Engineer: The target is Immunity protein 50 from Cytophagales, possibly just one domain of it: MWLSLIEKSEAIRAIYRDSIPPLENVTLHEIKITVGEDTIITIKIDITTLPGELPKKWQANEINTVQLTFDLIKARIEKFDLNSPVSMVTRICILEDSGSKRMTLTSSSNAEVLVIRSSWIYLQSISAYRNAYKAGSEYN

The starting design is a 63-residue minibinder: PPRIVIVLDFKSKTIRIFLVDDDDDETEVLSLDLDENIKNSGSFVRILQQNISDFRDLPEEDD

Computed backbone of the complex, before any changes:
């Protein structure tokens, strides 16, 4: 289970309980690369799998999308092949390999388009919103 | 600590590069169209990897 590889992820389990979603059908919003003494890569994604019971703070807002932001600490890019308009990430796989974490972002064509190795992966935030595009309106 | 921040924003379709100083003041030094500059992803990856490696090799704190 990918959640066990994420530090400070208690909020995800508190919200999803026994039904932790796979990271499938994701939308990649942002990649931030901070290069200093160590490299930190921040990945912001949307998932459409909602928890079975919404937290009270989300119930009033007609949410349809959950957003996750991950910080990958002491990170290194092993593969970067993101092309637009065809660089549509749909799936994320997180594995532990040789004492480090490996995050693989995969397109709908099953191509591995981004591979990042890091020492730790932290949950920076989890939030929710209404994506008007999915409700039949264009979203910008 | 001084650092370089590169933001690939897939919603606004931009690549923005910032220099951040010791006081956490950010200065945007470059703004590019994502679609045009990521088309040659192999070249873009090499540029990113080179810049990351070069920054880590600099003796930032000693000088």
């Amino acid at each position: 289970m990918w959640l066990s590889l994420i530090e400070k992820s208690e909020a995800i389990r508190a919200i999803y309980r026994d039904s932790i979603p796979p990271l499938e059908n994701v939308t990649l919003h942002e990649i931030k690369i901070t290069v200093g003494e160590d490299t930190i890569i921040t990945i912001k994604i949307d998932i459409t799998t909602l928890p079975g019971e919404l937290p009270k703070k989300w119930q009033a807002n007609e949410i349809n999308t959950v957003q996750l932001t991950f910080d990958l600490i002491k990170a290194r890019i092993e593969k970067f092949d993101l092309n637009s308009p065809v660089s549509m990430v749909t799936r994320i796989c997180i594995l532990e390999d040789s004492g480090s974490k490996r995050m693989t972002l995969t397109s709908s064509s099953n191509a591995e388009v981004l591979v990042i190795r890091s020492s730790w992966i932290y949950l920076q935030s989890i939030s929710a919103y209404r994506n008007a595009y999915k409700a039949g309106s264009e979203y910008n | 600590p001084p650092r370089i921040v590169i933001v690939l924003d897939f919603k606004s379709k931009t690549i923005r590069i910032f220099l951040v100083d010791d006081d956490d003041d950010e200065t945007e030094v470059l703004s590019l169209d994502l679609d045009e500059n990521i088309k040659n992803s192999g070249s873009f990856v090499r540029i990113l990897q080179q810049n990351i490696s070069d920054f880590r090799d600099l003796p930032e704190e000693d000088d």

Where do they meet?

Analyst: The binder's first strand pairs with the target strand around H29 to V35, making backbone hydrogen bonds through binder I4, I6 and L8, then F10 in the following loop. The binder's helix covers a hydrophobic patch that includes target V35, F80 and L82. All structures and binding outcomes here are computed, not measured.

Engineer: How would binding shift if the binder took on I4→A/V5→I/I6→M?

Analyst: It would probably strengthen, and this candidate becomes the template. Positions 4 and 6 keep their backbone bonds to target V35 and I33, and position 5 still rests on target K32 and T34. The pose moves, with binder Q49 replacing F55 against target V35. The fit may be better overall, but no single substitution can take the credit.

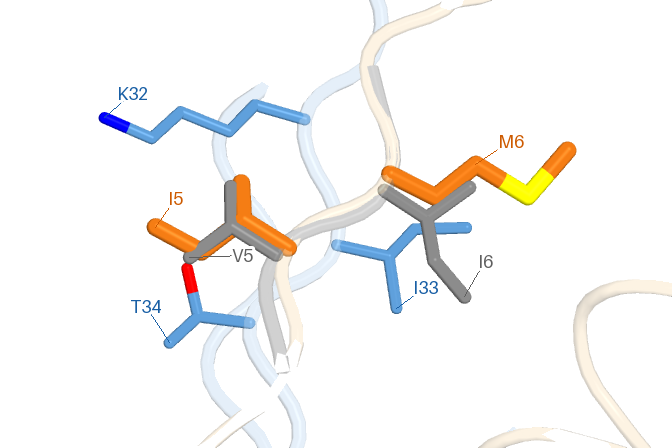
Binder V5→I and I6→M beside target K32, I33 and T34, with old side chains gray, new ones orange and target residues blue. Dashes in these pictures mark polar contacts in a single prediction; the description keeps to bonds found in a majority of the models.

Engineer: Does S41→N improve binding?

Analyst: No, predicted binding is worse. The helix serine touches target F80, whereas asparagine finds no stable contact, and binder Q49 leaves target V35. A larger polar group may sit poorly beside the aromatic ring.

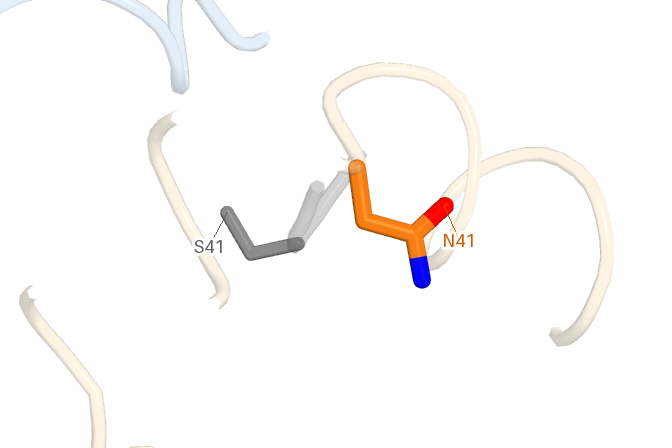
Binder S41→N, with the old binder laid onto the new pose and no target residue near enough to draw.

Engineer: Evaluate the effect of V7→I on affinity.

Analyst: There is no discernible predicted effect, so V7 stays. Both side chains lie against target E30 and K32, and the extra carbon reaches nothing new.

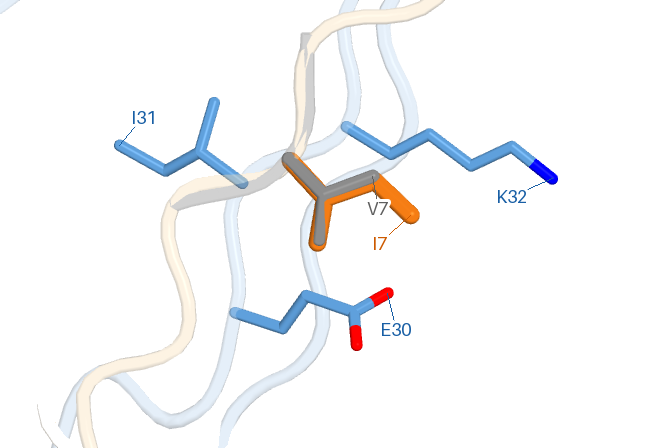
Binder V7→I beside target E30, I31 and K32.

Engineer: What is the expected outcome of A4→L?

Analyst: Probably diminished binding. The backbone bond to target V35 survives, but binder S41 loses target F80 and Q49 loses V35. Extra bulk on the strand may nudge the helix out of place.

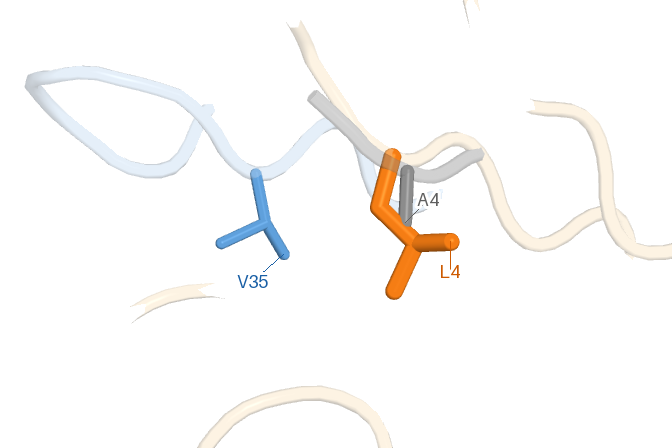
Binder A4→L beside target V35.

Engineer: How would binding shift with M6→E?

Analyst: It would likely weaken. Glutamate keeps the backbone bond to target I33, while binder Q49 loses target V35. Strand side chains alternate sides, so position 6 probably faces the hydrophobic interior along with L8, where a charge would be costly.

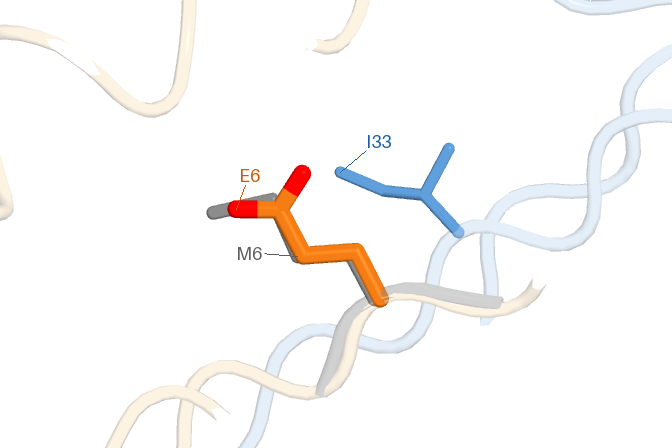
Binder M6→E beside target I33.

Engineer: Does A4→M/K11→L/I38→T improve binding?

Analyst: No, it is predicted to bind less well. Methionine adds packing on target V35, while positions 11 and 38 still touch target H29 and L82, respectively. Binder S41 and Q49 lose their contacts, as with A4→L, which hints at crowding without isolating the cause.

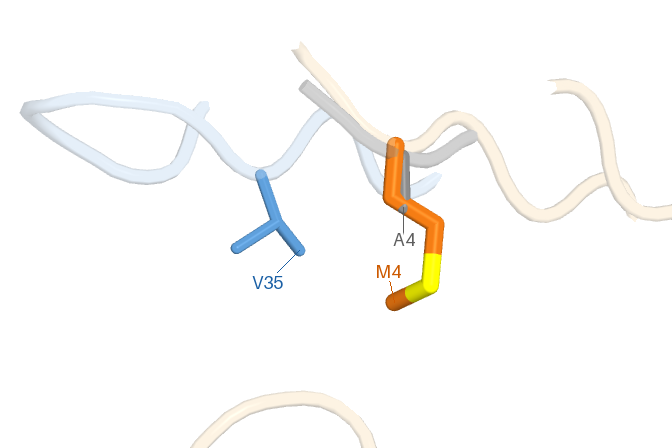
Binder A4→M beside target V35.

Engineer: Evaluate the effect of F10→Y/S41→Y/G42→D.

Analyst: Predicted affinity falls sharply. Y10 retains phenylalanine's contacts and adds target V86, and Y41 still meets target F80. D42 loses glycine's faint contact with F80, and binder V45 also leaves that ring. Charge or bulk near this hydrophobic patch could be responsible.

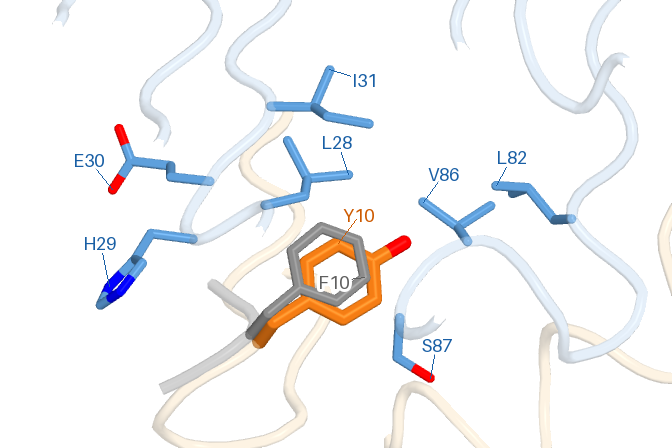
Binder F10→Y among target L28, H29, E30, I31, L82, V86 and S87.

Engineer: What is the expected outcome of M6→Q?

Analyst: Probably much weaker binding. The backbone bond to target I33 persists and binder R3 moves from target T34 to G36, which hardly explains so large a drop. Glutamine is neutral and close to methionine in size, so with the glutamate result it suggests that polarity itself is costly here.

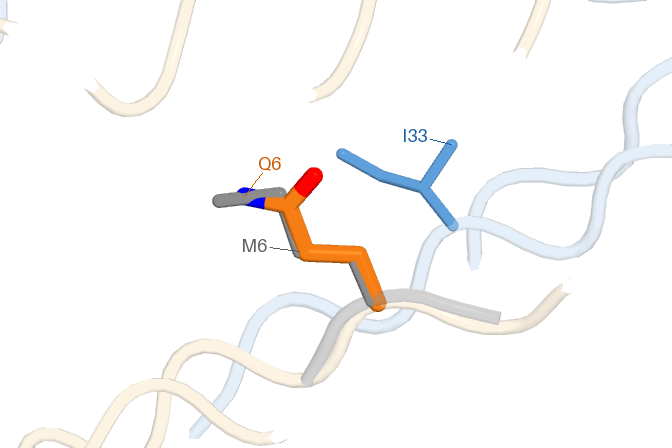
Binder M6→Q beside target I33.

Engineer: How would binding shift with G42→L?

Analyst: It would probably strengthen, making this candidate the new template. Glycine only grazes target F80, while leucine packs against both I77 and F80. Binder V45 gives up F80, but D35 gains a hydrogen bond to target S84. Leucine plausibly fills a hydrophobic gap, and it also favors a helix more than glycine does.

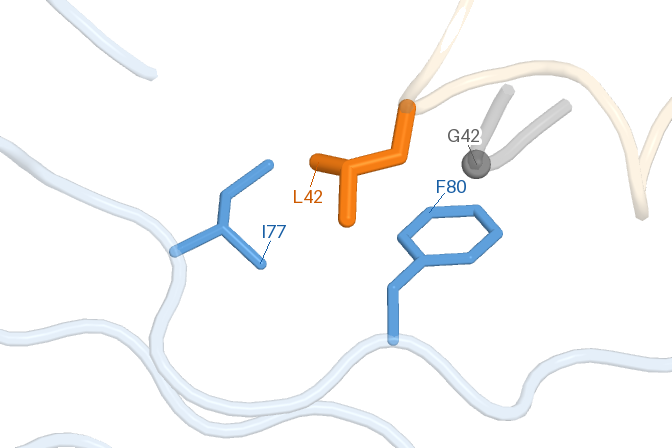
Binder G42→L beside target I77 and F80.

Engineer: Does L8→F/K11→P/I38→K improve binding?

Analyst: No, the prediction is worse. F8 adds packing on target I31 and L82 to leucine's contact with F80, and P11 stays on target H29. But K38 keeps only target L82, dropping F80 and N83, and binder D35 loses target S84. Those losses may outweigh the gains.

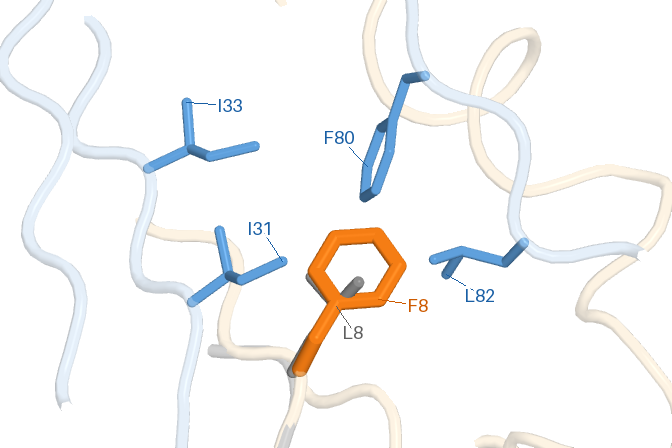
Binder L8→F beside target I31, I33, F80 and L82.

Engineer: Evaluate the effect of L8→F alone.

Analyst: Predicted affinity decreases greatly. The ring keeps the backbone bond to target I31 and the contact with F80, and adds packing on I31, so the contacts don't explain the drop. It may be too bulky for the space leucine fills.

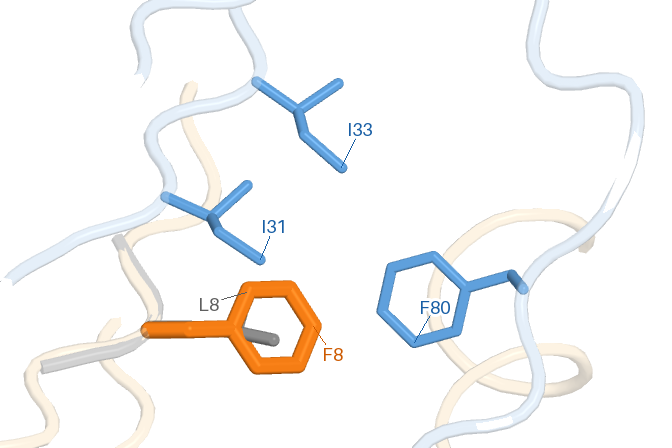
Binder L8→F beside target I31, I33 and F80.

Engineer: What is the expected outcome of A4→S/K39→R/V45→A?

Analyst: Probably diminished binding. S4 holds the backbone bond to target V35, but R39 loses lysine's slight contact with target L82 and N83, and A45 no longer reaches target I33. Binder L42 also leaves target I77. The helix seems less well seated, though the substitutions can't be separated.

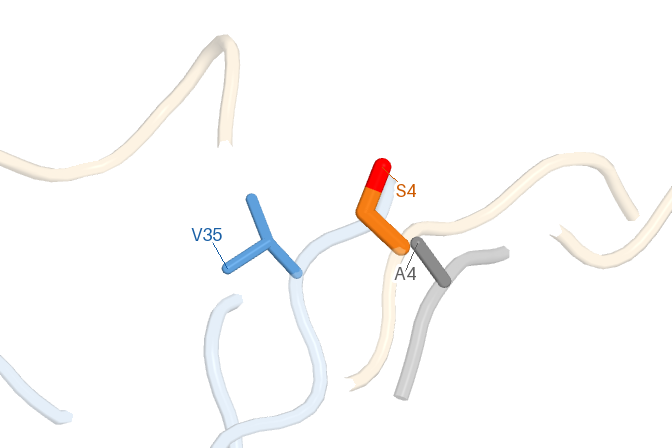
Binder A4→S beside target V35.

Engineer: How would binding shift with L8→F/K11→V/S41→A?

Analyst: It would likely weaken. F8 spreads across target I31, I33 and F80, while V11 and A41 preserve the contacts with target H29 and F80. Binder D35 stops packing on target S84. The predicted loss is milder than for L8→F alone, for no reason evident in the contacts.

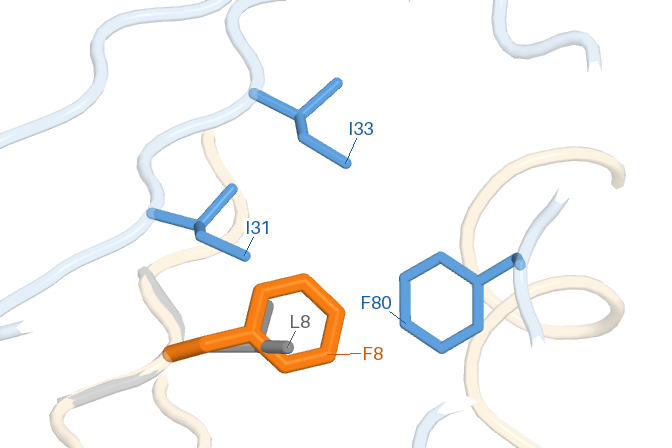
Binder L8→F, made with K11→V and S41→A, beside target I31, I33 and F80.

Engineer: Does L8→F/I38→K/P59→A improve binding?

Analyst: No, predicted binding suffers. F8 now touches target I33 and L82 as well as F80, but K38 again retains only L82, and binder D35 loses target S84. Position 59 makes no lasting contact as either residue, so the other substitutions are likelier causes.

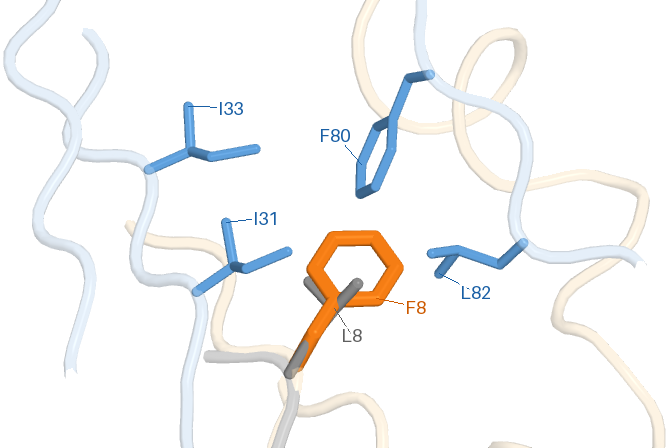
Binder L8→F, made with I38→K and P59→A, beside target I31, I33, F80 and L82.

Engineer: Evaluate the effect of I38→K by itself.

Analyst: Predicted affinity decreases. Isoleucine spans target F80, L82 and N83, whereas lysine touches only L82, and the bond from binder D35 to target S84 disappears. A flexible, charged side chain seems a poor substitute for compact hydrophobic packing here.

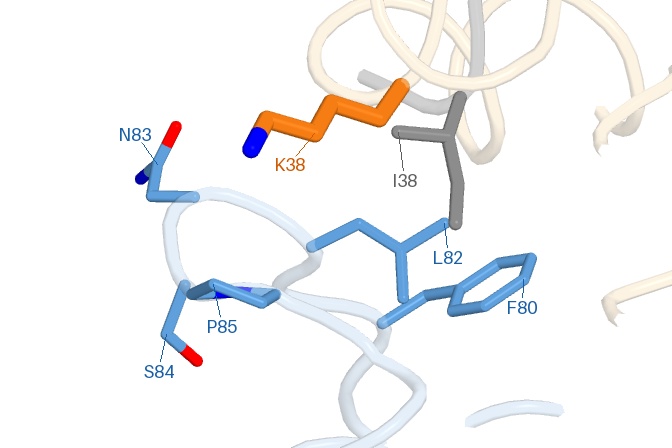
Binder I38→K beside target F80, L82, N83, S84 and P85.

Engineer: What is the expected outcome of A4→V/L8→V/L42→M?

Analyst: Probably far weaker binding. The backbone bonds to target V35 and I31 remain, but the shorter V8 misses target F80, and M42 keeps F80 while losing I77. Thinner coverage of that patch is a plausible cause, though V4 may contribute too.

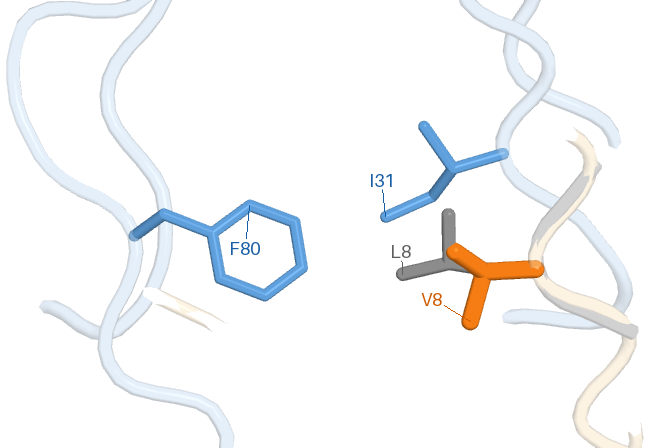
Binder L8→V beside target I31 and F80.

Engineer: How would binding shift with I38→L/S41→G/L48→A?

Analyst: It would likely weaken a great deal. L38 keeps target F80 and L82 but trades N83 for V86, G41 loses F80, and position 48 only brushes target V35 either way. Binder D35 loses target S84. Glycine may also loosen the helix, but its share is unclear.

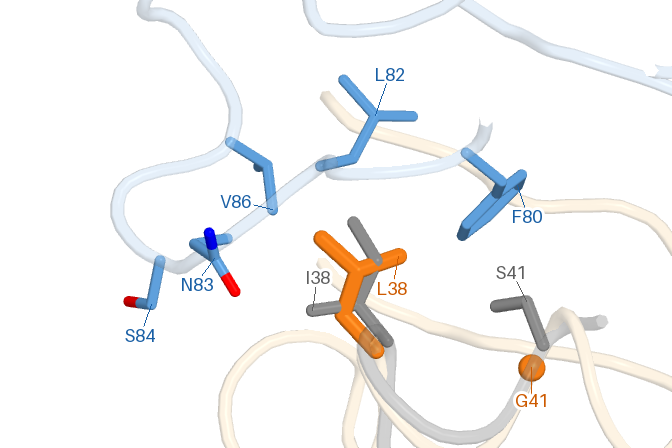
Binder I38→L and S41→G beside target F80, L82, N83, S84 and V86.

Engineer: Does V7→D improve binding?

Analyst: No, it is predicted to be roughly neutral, and the template keeps valine. Aspartate loses target K32 and brings a like charge near target E30, yet costs little. As isoleucine is also tolerated, this position may be fairly exposed to water.

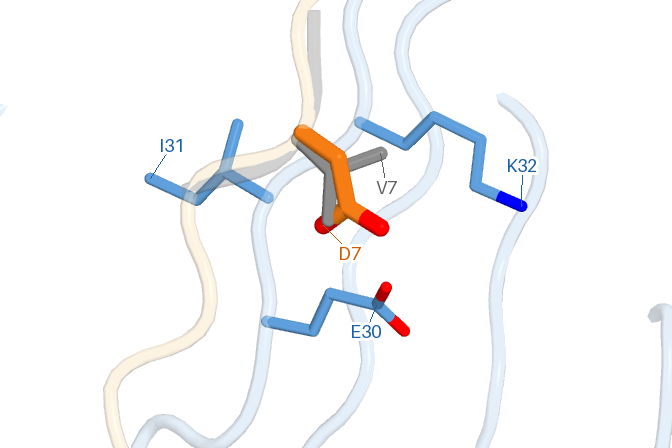
Binder V7→D beside target E30, I31 and K32.

Engineer: Which design comes out best?

Analyst: The one carrying I4→A/V5→I/I6→M/G42→L, which has a confidently modelled interface and is predicted to bind far better than the start: PPRAIMVLDFKSKTIRIFLVDDDDDETEVLSLDLDENIKNSLSFVRILQQNISDFRDLPEEDD

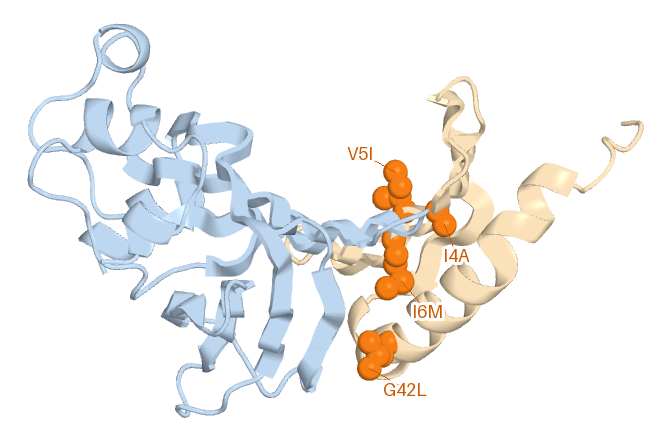
The whole final complex, with the target pale blue, the binder pale orange and side chains that differ from the start as orange spheres.

Engineer: So what does this target want from a binder?

Analyst: The predictions favor a strand that pairs through binder positions 4, 6, 8 and 10 with target V35, I33, I31 and H29. Those backbone bonds persist even in poorer candidates, so side-chain fit appears to make the difference. Alanine is preferred to leucine at 4, hydrophobic methionine to polar residues at 6, and leucine to an aromatic ring at 8. F10 covers target L28, H29 and I31, while position 7 is permissive.

On the helix, they favor hydrophobic coverage around target F80: isoleucine at 38, reaching L82 as well, and leucine at 42, reaching I77, with a small serine at 41. Binder V45 on target I33, Q49 on V35 and D35 on S84 complete the modelled surface. The predictions argue against lysine at 38, asparagine at 41, a bare glycine at 42, and adding bulk to the strand simply to make more contacts.